# Substitutions at a mixed aromatic and polar site on a LytTR-family regulator

The site sets greasy aromatic side chains beside charged and hydrogen-bonding groups. Phe86 and Phe89 of the target favor nonpolar partners, while His87, His90, Lys82, Arg111 and the exposed strand residues Ser95 and Tyr96 offer polar ones. A binder must cover the first without stranding the second. The target is a two-component transcriptional regulator of the LytTR family from Sharpea. Structures and binding effects alike are computed from modelled interfaces, not measured.

Target sequence: MKIALLDDNIDYHHILNNMINDVLKSEDLTYTIDCFSDTESFMNKYDQYDVVFLDVELGAENGINIAKKITQSDIIFVSSHKNYVFHAFHVAPFSYILKQDETQARSEIKRYIAYYKHMHQTITIQNQDILLSHISYFSQYEHDRITHLHSKEIIEKGKTLKEISALLPQYFIQINRSEIINMYHVENVKKDIVLMDDGTQLYASRRREKFLMKAFIEMLENKL

The binder is a 93-residue helical miniprotein that meets the target mainly through its helices 1, 3 and 4. Each mutant below is compared with the parent, the best design so far.

Starting binder sequence: SKEEKKIRLGILRKLIEKFFKGKIDEEKLDKFIESLEELSDEEISKKLYDFLKETYGKEEADKFFDFMIKELSQSGDINSVLRRHKRIQVAIN

Folding the sequences together gives this model.
């Protein structure tokens, strides 16, 4: 995990670095932390980080405007002020940390680590490690298992949904005999109709409707 | 964009309605939200604080901003859908 800290206050680099190290010391996770005190030096390297802890107040610049240019990294804003929160909605950041609230900061760092581990889970399909987060759903057509990614399908002859179901985390929900969906790719659920985020409509069996709705509510509450 | 701002203002209205349930003058809120459509985000943030302070007092205005931070940092119905959608788009690209 590659972490960037962008804040023109060098004293806060130390504080935030210590909090990140404290949260991560008990985690089985390799990480690096790079500190930047100016936007120019950060912008020369910005595309290589998994997460950027980004000060909203960067002297003459607004950190939210810098964040608009960052498309490859998760953003955690850091600020002494609450009044930038509405502007921060524009970039849909992972979190907004108040510098004066260390308890909140540590909690949000822990929540990000759990999220990062979730997003980096893989499964092997045709000798390729595929991120689970990239899989929309699995389907069964006759004797073939189909893995549906956003832009392509992977067809595995003679494989079954039952075989892969045991390898999937709990947020992969079987909705009928022939389909297992990734709940994080679900746009909406209405009765037996599942709208996927690519516009695909799938249909749950009657037996699965209640279970599917429970799973959808749990996902929205971050309990999956 | 103009549509993106309308979405964010819709979210803001829903957050105000959720936090101040039972204490809302709908006409006053409608006029306030409408007055924000042509403003910059910095101007919106200042006007939002002033509106809440004048309508509900300083303490409630400060608590609402804490509520917004919590909703942005945790899964609420509206914000978790937006964060989920953005995460998927970033992972695909």

## Ser73Asn

Binding is evaluated for Ser73Asn, on binder helix 4, which is predicted to help; the mutant becomes the parent. Ser73 hydrogen-bonds to target Ser95, and its backbone bonds to Arg111. Asn73 keeps both, touches Ser95 and Glu108, and adds a side-chain hydrogen bond to the backbone of Tyr96. The larger, polar amide probably suits this strand edge better, although the pose also shifts.

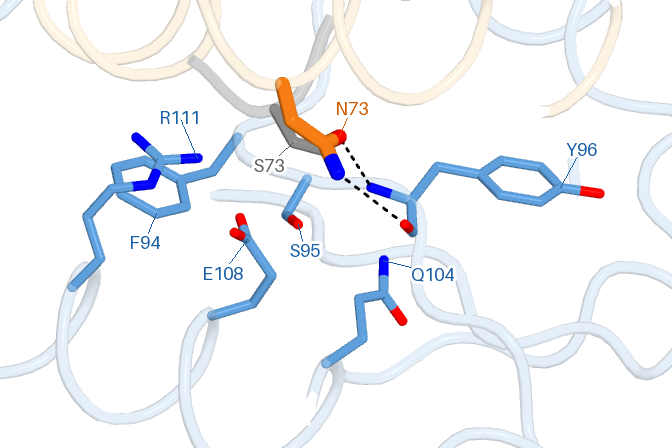
Close-up of Ser73Asn, with the old side chain gray, the new one orange and target residues Phe94, Ser95, Tyr96, Gln104, Glu108 and Arg111 blue. Dashes in these pictures mark polar contacts in a single prediction; the text counts only contacts that most of the models share.

## Glu42Tyr, Asn73Thr and Arg87Gln

Once the Glu42Tyr, Asn73Thr and Arg87Gln substitutions are adopted together, the binder is predicted to bind more loosely, and the parent stands. On helix 3, Tyr42 keeps the backbone hydrogen bond to His87. Thr73 loses the side-chain hydrogen bonds to Ser95 and the Tyr96 backbone, and Gln87, in the C-terminal loop, loses Arg87's hold on Gln72. Lost polar contacts may contribute, but the substitutions are not separated.

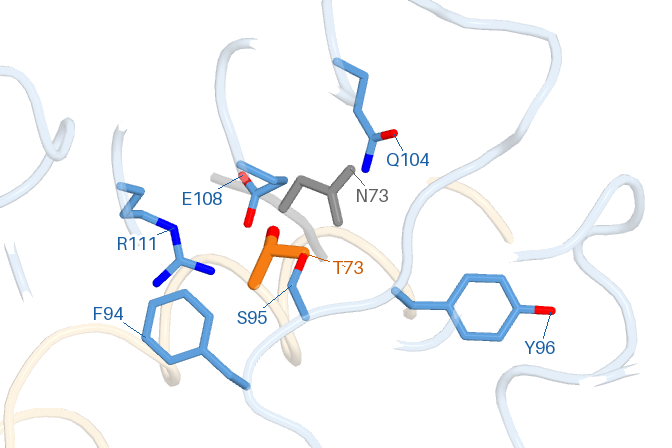
Close-up of Asn73Thr, with target residues Phe94, Ser95, Tyr96, Gln104, Glu108 and Arg111.

## Asp41Asn

A first reading of Asp41Asn, on helix 3, is that it seems binding-neutral in the model; the parent is retained. Asp41 rests against target His87 and bonds to it through its backbone, and Asn41 does both as well. The side chains are similar in size, so the negative charge itself seems to matter little here.

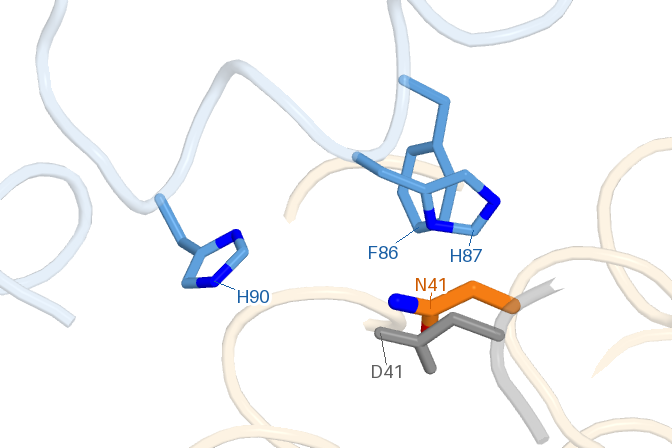
Close-up of Asp41Asn, with target residues Phe86, His87 and His90.

## Gly76Trp and Val90Gln

The verdict for the Gly76Trp and Val90Gln mutant is a binder predicted to be equivalent, so the parent stays. Gly76, on helix 4, only grazes Pro93, Phe94, Arg111 and Asn222. Trp76 makes no lasting contact, and neither residue at loop position 90 does. The added aromatic surface apparently finds no partner, which fits the absence of a gain.

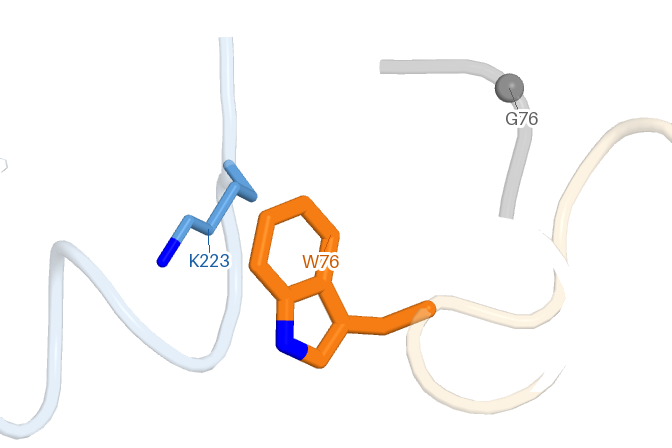
Close-up of Gly76Trp, with the old binder laid onto the new pose and target residue Lys223 drawn.

## Arg8Gln, Asn73Ala and Arg87Lys

Combining Arg8Gln, Asn73Ala and Arg87Lys likely makes the binder neither tighter nor looser than the parent, which is kept. Gln8, on helix 1, stays against His90 but leaves Phe86. Ala73 retains only the backbone hydrogen bond to Arg111, and Lys87 scarcely meets Gln72. The contacts do not explain why these losses cost nothing overall; they also caution against blaming position 73 alone for the earlier Thr73 result.

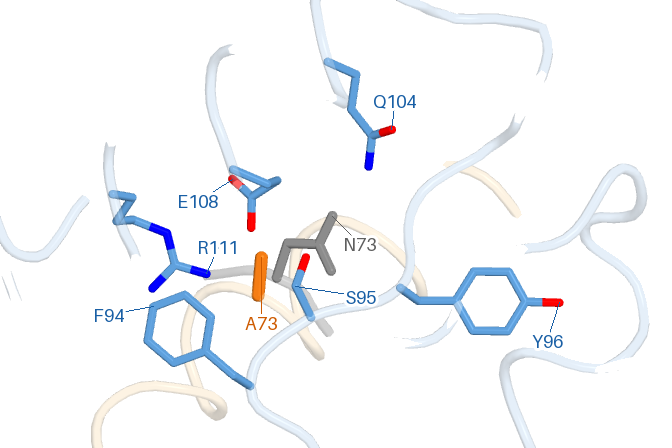
Close-up of Asn73Ala, with target residues Phe94, Ser95, Tyr96, Gln104, Glu108 and Arg111.

## Arg8Asp, Leu12Phe and Asp66Met

Binding is evaluated for Arg8Asp, Leu12Phe and Asp66Met together, which are predicted to hurt; the parent is unchanged. Asp8 abandons Phe86 and His90, while Phe12, also on helix 1, still covers Phe86. On helix 4, Asp66 forms a salt bridge with target Lys82; Met66 turns to Leu98 instead. Losing that charge pair is a plausible cost, though its share cannot be isolated.

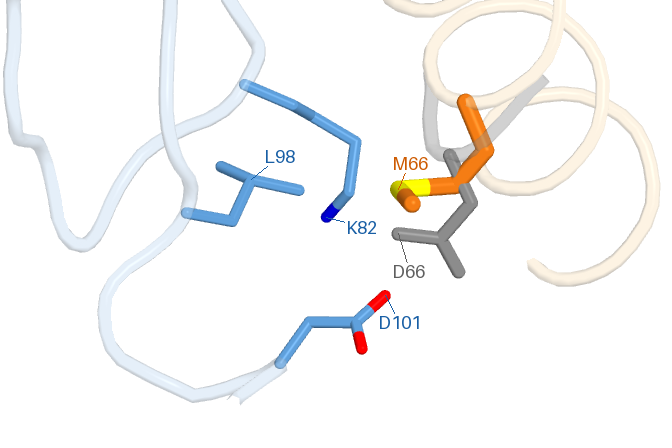
Close-up of Asp66Met, with target residues Lys82, Leu98 and Asp101.

## Met68Leu and Asp77Pro

Once Met68Leu and Asp77Pro are adopted, both on helix 4, the binder is predicted to bind more tightly, and this mutant becomes the parent. Leu68 keeps Met68's contact with Val85. Pro77 keeps Asp77's contacts with Phe94 and Tyr115 but gives up a salt bridge with Arg111. A nonpolar ring may suit the two aromatic neighbors well enough to offset that loss, but the pair is not separated.

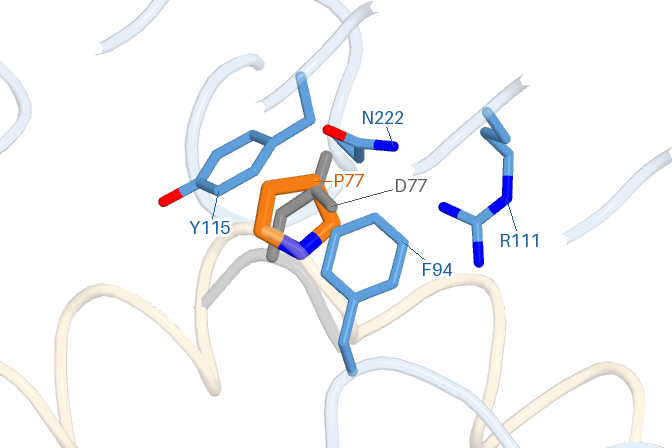
Close-up of Asp77Pro, with target residues Phe94, Arg111, Tyr115 and Asn222.

## Arg84Val

A first reading of Arg84Val, on helix 4, is that it seems to hurt binding in the model, so the parent remains. Arg84 has only marginal contact with Tyr115, Met119, Ser133 and Tyr184, whereas Val84 reaches Phe89 in a shifted pose. The local exchange does not account for the decline. Elsewhere, Arg8 loses its hydrogen bond to His87 and Leu15 its contact with Phe89.

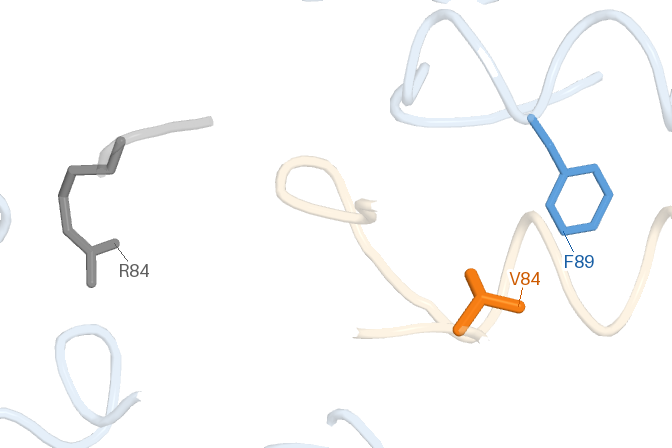
Close-up of Arg84Val, with the old binder laid onto the new pose and target residue Phe89 drawn.

## Leu12Met, Leu72Phe and Ile78Ala

The verdict for the Leu12Met, Leu72Phe and Ile78Ala mutant is again a predicted equivalent, and the parent is kept. Met12 still covers Phe86. On helix 4, Phe72 holds Phe89 and gains Phe86 but leaves Pro93 and Tyr96, while Ala78 nearly loses Met219. Nonpolar contacts are exchanged rather than abolished, which may explain the balance.

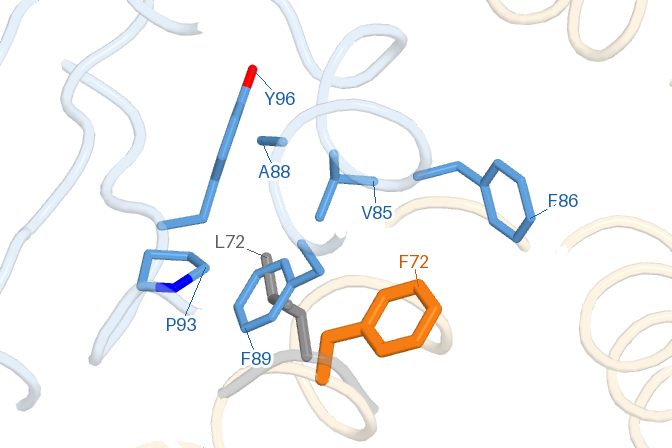
Close-up of Leu72Phe, with target residues Val85, Phe86, Ala88, Phe89, Pro93 and Tyr96.

## Phe65Tyr and Leu72Ile

Phe65Tyr with Leu72Ile, both on helix 4, likely makes the binder neither tighter nor looser than the parent, which stays in place. Tyr65 keeps Lys82 and Asn83 and adds Val85. Ile72 keeps Phe89 and Tyr96, gives up Pro93 and gains Val85, Ala88 and Ser95. Both side chains remain largely nonpolar, consistent with a neutral result.

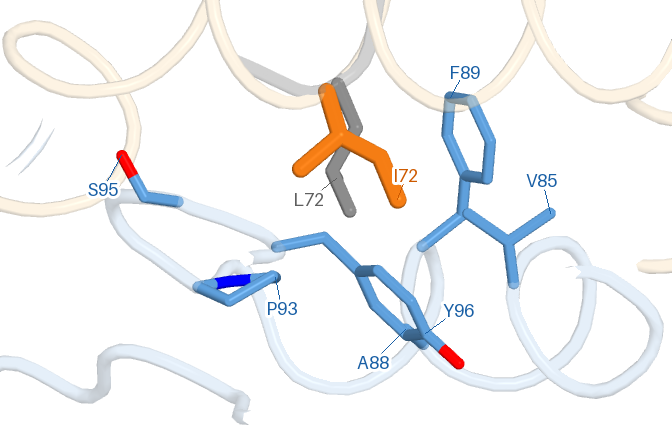
Close-up of Leu72Ile from the pair with Phe65Tyr, with target residues Val85, Ala88, Phe89, Pro93, Ser95 and Tyr96.

## Leu72Ile and Ser80Thr

Binding is evaluated for Leu72Ile with Ser80Thr, which is predicted to hurt; the parent is unchanged. Here Ile72 keeps Phe89 and Pro93 but loses Tyr96. Thr80, also on helix 4, still touches Tyr115 and now Asp74, without Ser80's hydrogen bonds to either. Those lost bonds may matter, but the pair leaves the cause open.

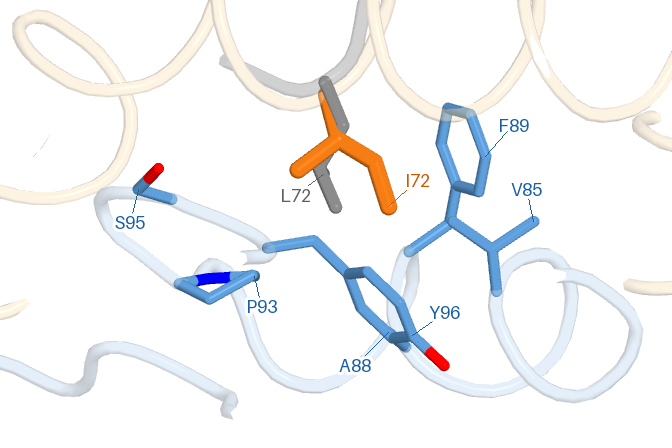
Close-up of Leu72Ile from the pair with Ser80Thr, with target residues Val85, Ala88, Phe89, Pro93, Ser95 and Tyr96.

## Leu12Lys and Asp41Tyr

Once Leu12Lys and Asp41Tyr are adopted, the binder is predicted to bind more loosely, and the parent holds. Lys12 still touches Phe86 and adds a hydrogen bond to His87. Tyr41 keeps its His87 contacts and reaches Asn62. Placing a charge against Phe86 is a plausible penalty, but the contacts gained by both residues leave the decline largely unexplained.

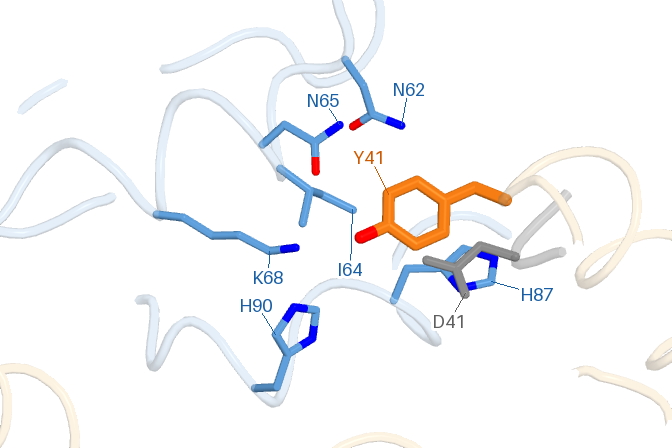
Close-up of Asp41Tyr, with target residues Asn62, Ile64, Asn65, Lys68, His87 and His90.

## Arg8Leu, Ile69Ser and Arg83Met

A first reading of Arg8Leu, Ile69Ser and Arg83Met is that together they seem to hurt binding badly in the model; the parent stays. Leu8 gains Phe86 and Phe89 but loses the hydrogen bond to His87. On helix 4, Ser69 gives up most of Ile69's nonpolar contact with Lys82, Val85, Tyr96 and Leu98. Met83 loses Arg83's hydrogen bonds to the backbones of Ile70, Ser73 and Val91. Losing both anchors probably underlies the large drop, in unknown proportions.

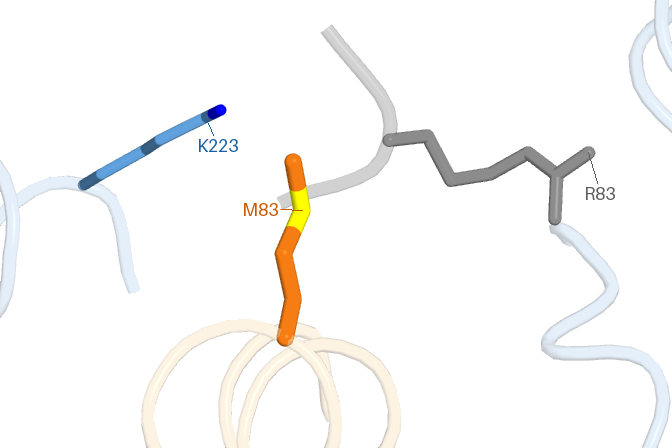
Close-up of Arg83Met, with the old binder laid onto the new pose and target residue Lys223 drawn.

## Ser45Thr, Ser80Thr and Ala91Tyr

The verdict for the Ser45Thr, Ser80Thr and Ala91Tyr mutant is a predicted improvement, and it becomes the parent. On helix 3, Thr45 keeps its hydrogen bond to His87 and touches Asn83 and Tyr84, losing a bond to the Asn83 backbone. Thr80 exchanges its bonds to Asp74 and Tyr115 for one to the Phe94 backbone. In the C-terminal loop, Tyr91 meets Leu220, where Ala91 had no steady partner. Added nonpolar contact may help, but no single substitution earns the credit.

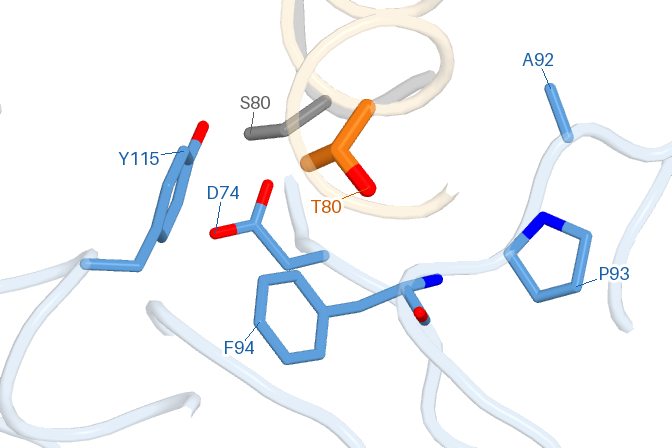
Close-up of Ser80Thr, with target residues Asp74, Ala92, Pro93, Phe94 and Tyr115.

## Phe65Tyr, Glu71Gln and Val81Glu

Phe65Tyr, Glu71Gln and Val81Glu together likely make the binder neither tighter nor looser than the parent, which is retained. Tyr65 keeps Lys82 and Asn83, and Gln71 keeps Phe89. Glu81, on helix 4, trades Val81's contacts with Tyr115 and Tyr184 for a hydrogen bond to Tyr115 and contact with Met119. This polar-for-nonpolar exchange may roughly balance.

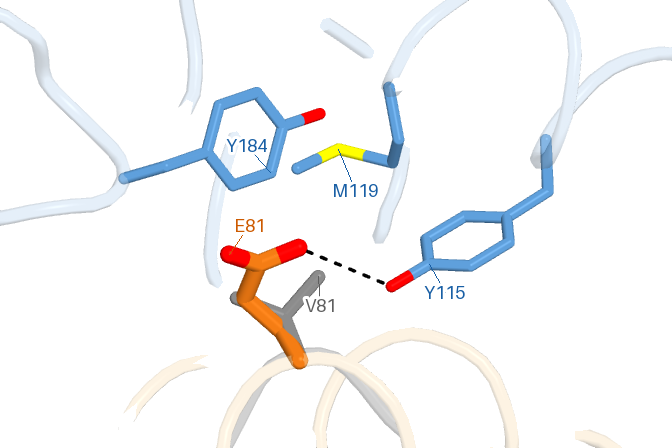
Close-up of Val81Glu, with target residues Tyr115, Met119 and Tyr184.

## The final design

The best design carries Ser45Thr, Met68Leu, Ser73Asn, Asp77Pro, Ser80Thr and Ala91Tyr, and is predicted to bind far better than the starting binder.

Final binder sequence: SKEEKKIRLGILRKLIEKFFKGKIDEEKLDKFIESLEELSDEEITKKLYDFLKETYGKEEADKFFDFLIKELNQSGPINTVLRRHKRIQVYIN

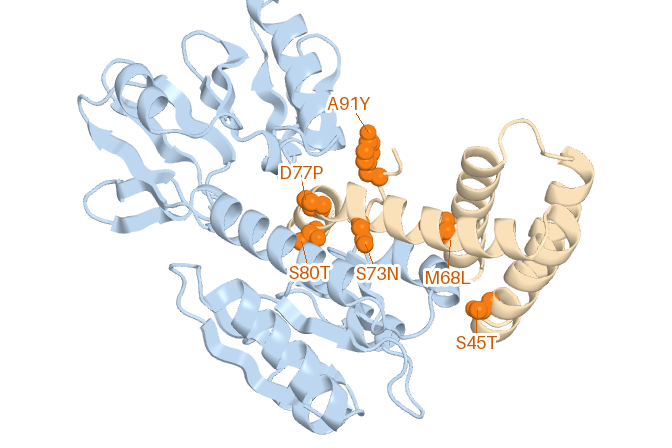
The whole final complex, with the target pale blue, the binder pale orange and the side chains that differ from the start shown as orange spheres.

## What this target wants from a binder

The predictions favor a helix 4 that combines nonpolar and polar anchors. Positions 68, 69 and 72 need nonpolar side chains facing Val85, Phe89 and Tyr96; Leu, Ile and Phe are all tolerated at 72 in some combination. Position 73 favors Asn over Ser beside Ser95 and Tyr96, although Ala is tolerated in company. Pro at 77 and Thr at 80 belong to successful combinations, but Thr80 also appears in a weaker one.

Arginine is best kept at 84, where Val alone is unfavorable, and probably at 83, where it holds target backbone. Asp66 is worth keeping opposite Lys82. On helix 1, position 12 favors Leu or Met against Phe86, and position 8 accepts Arg or Gln more readily than Asp or Leu. On helix 3, position 41 accepts Asp or Asn beside His87, and Thr45 suits the best combination.

The predictions advise against removing the nonpolar contact at 69 together with the arginine at 83, and against assuming that extra aromatic bulk, as at 76, will find a partner. Where substitutions came together, these preferences remain provisional.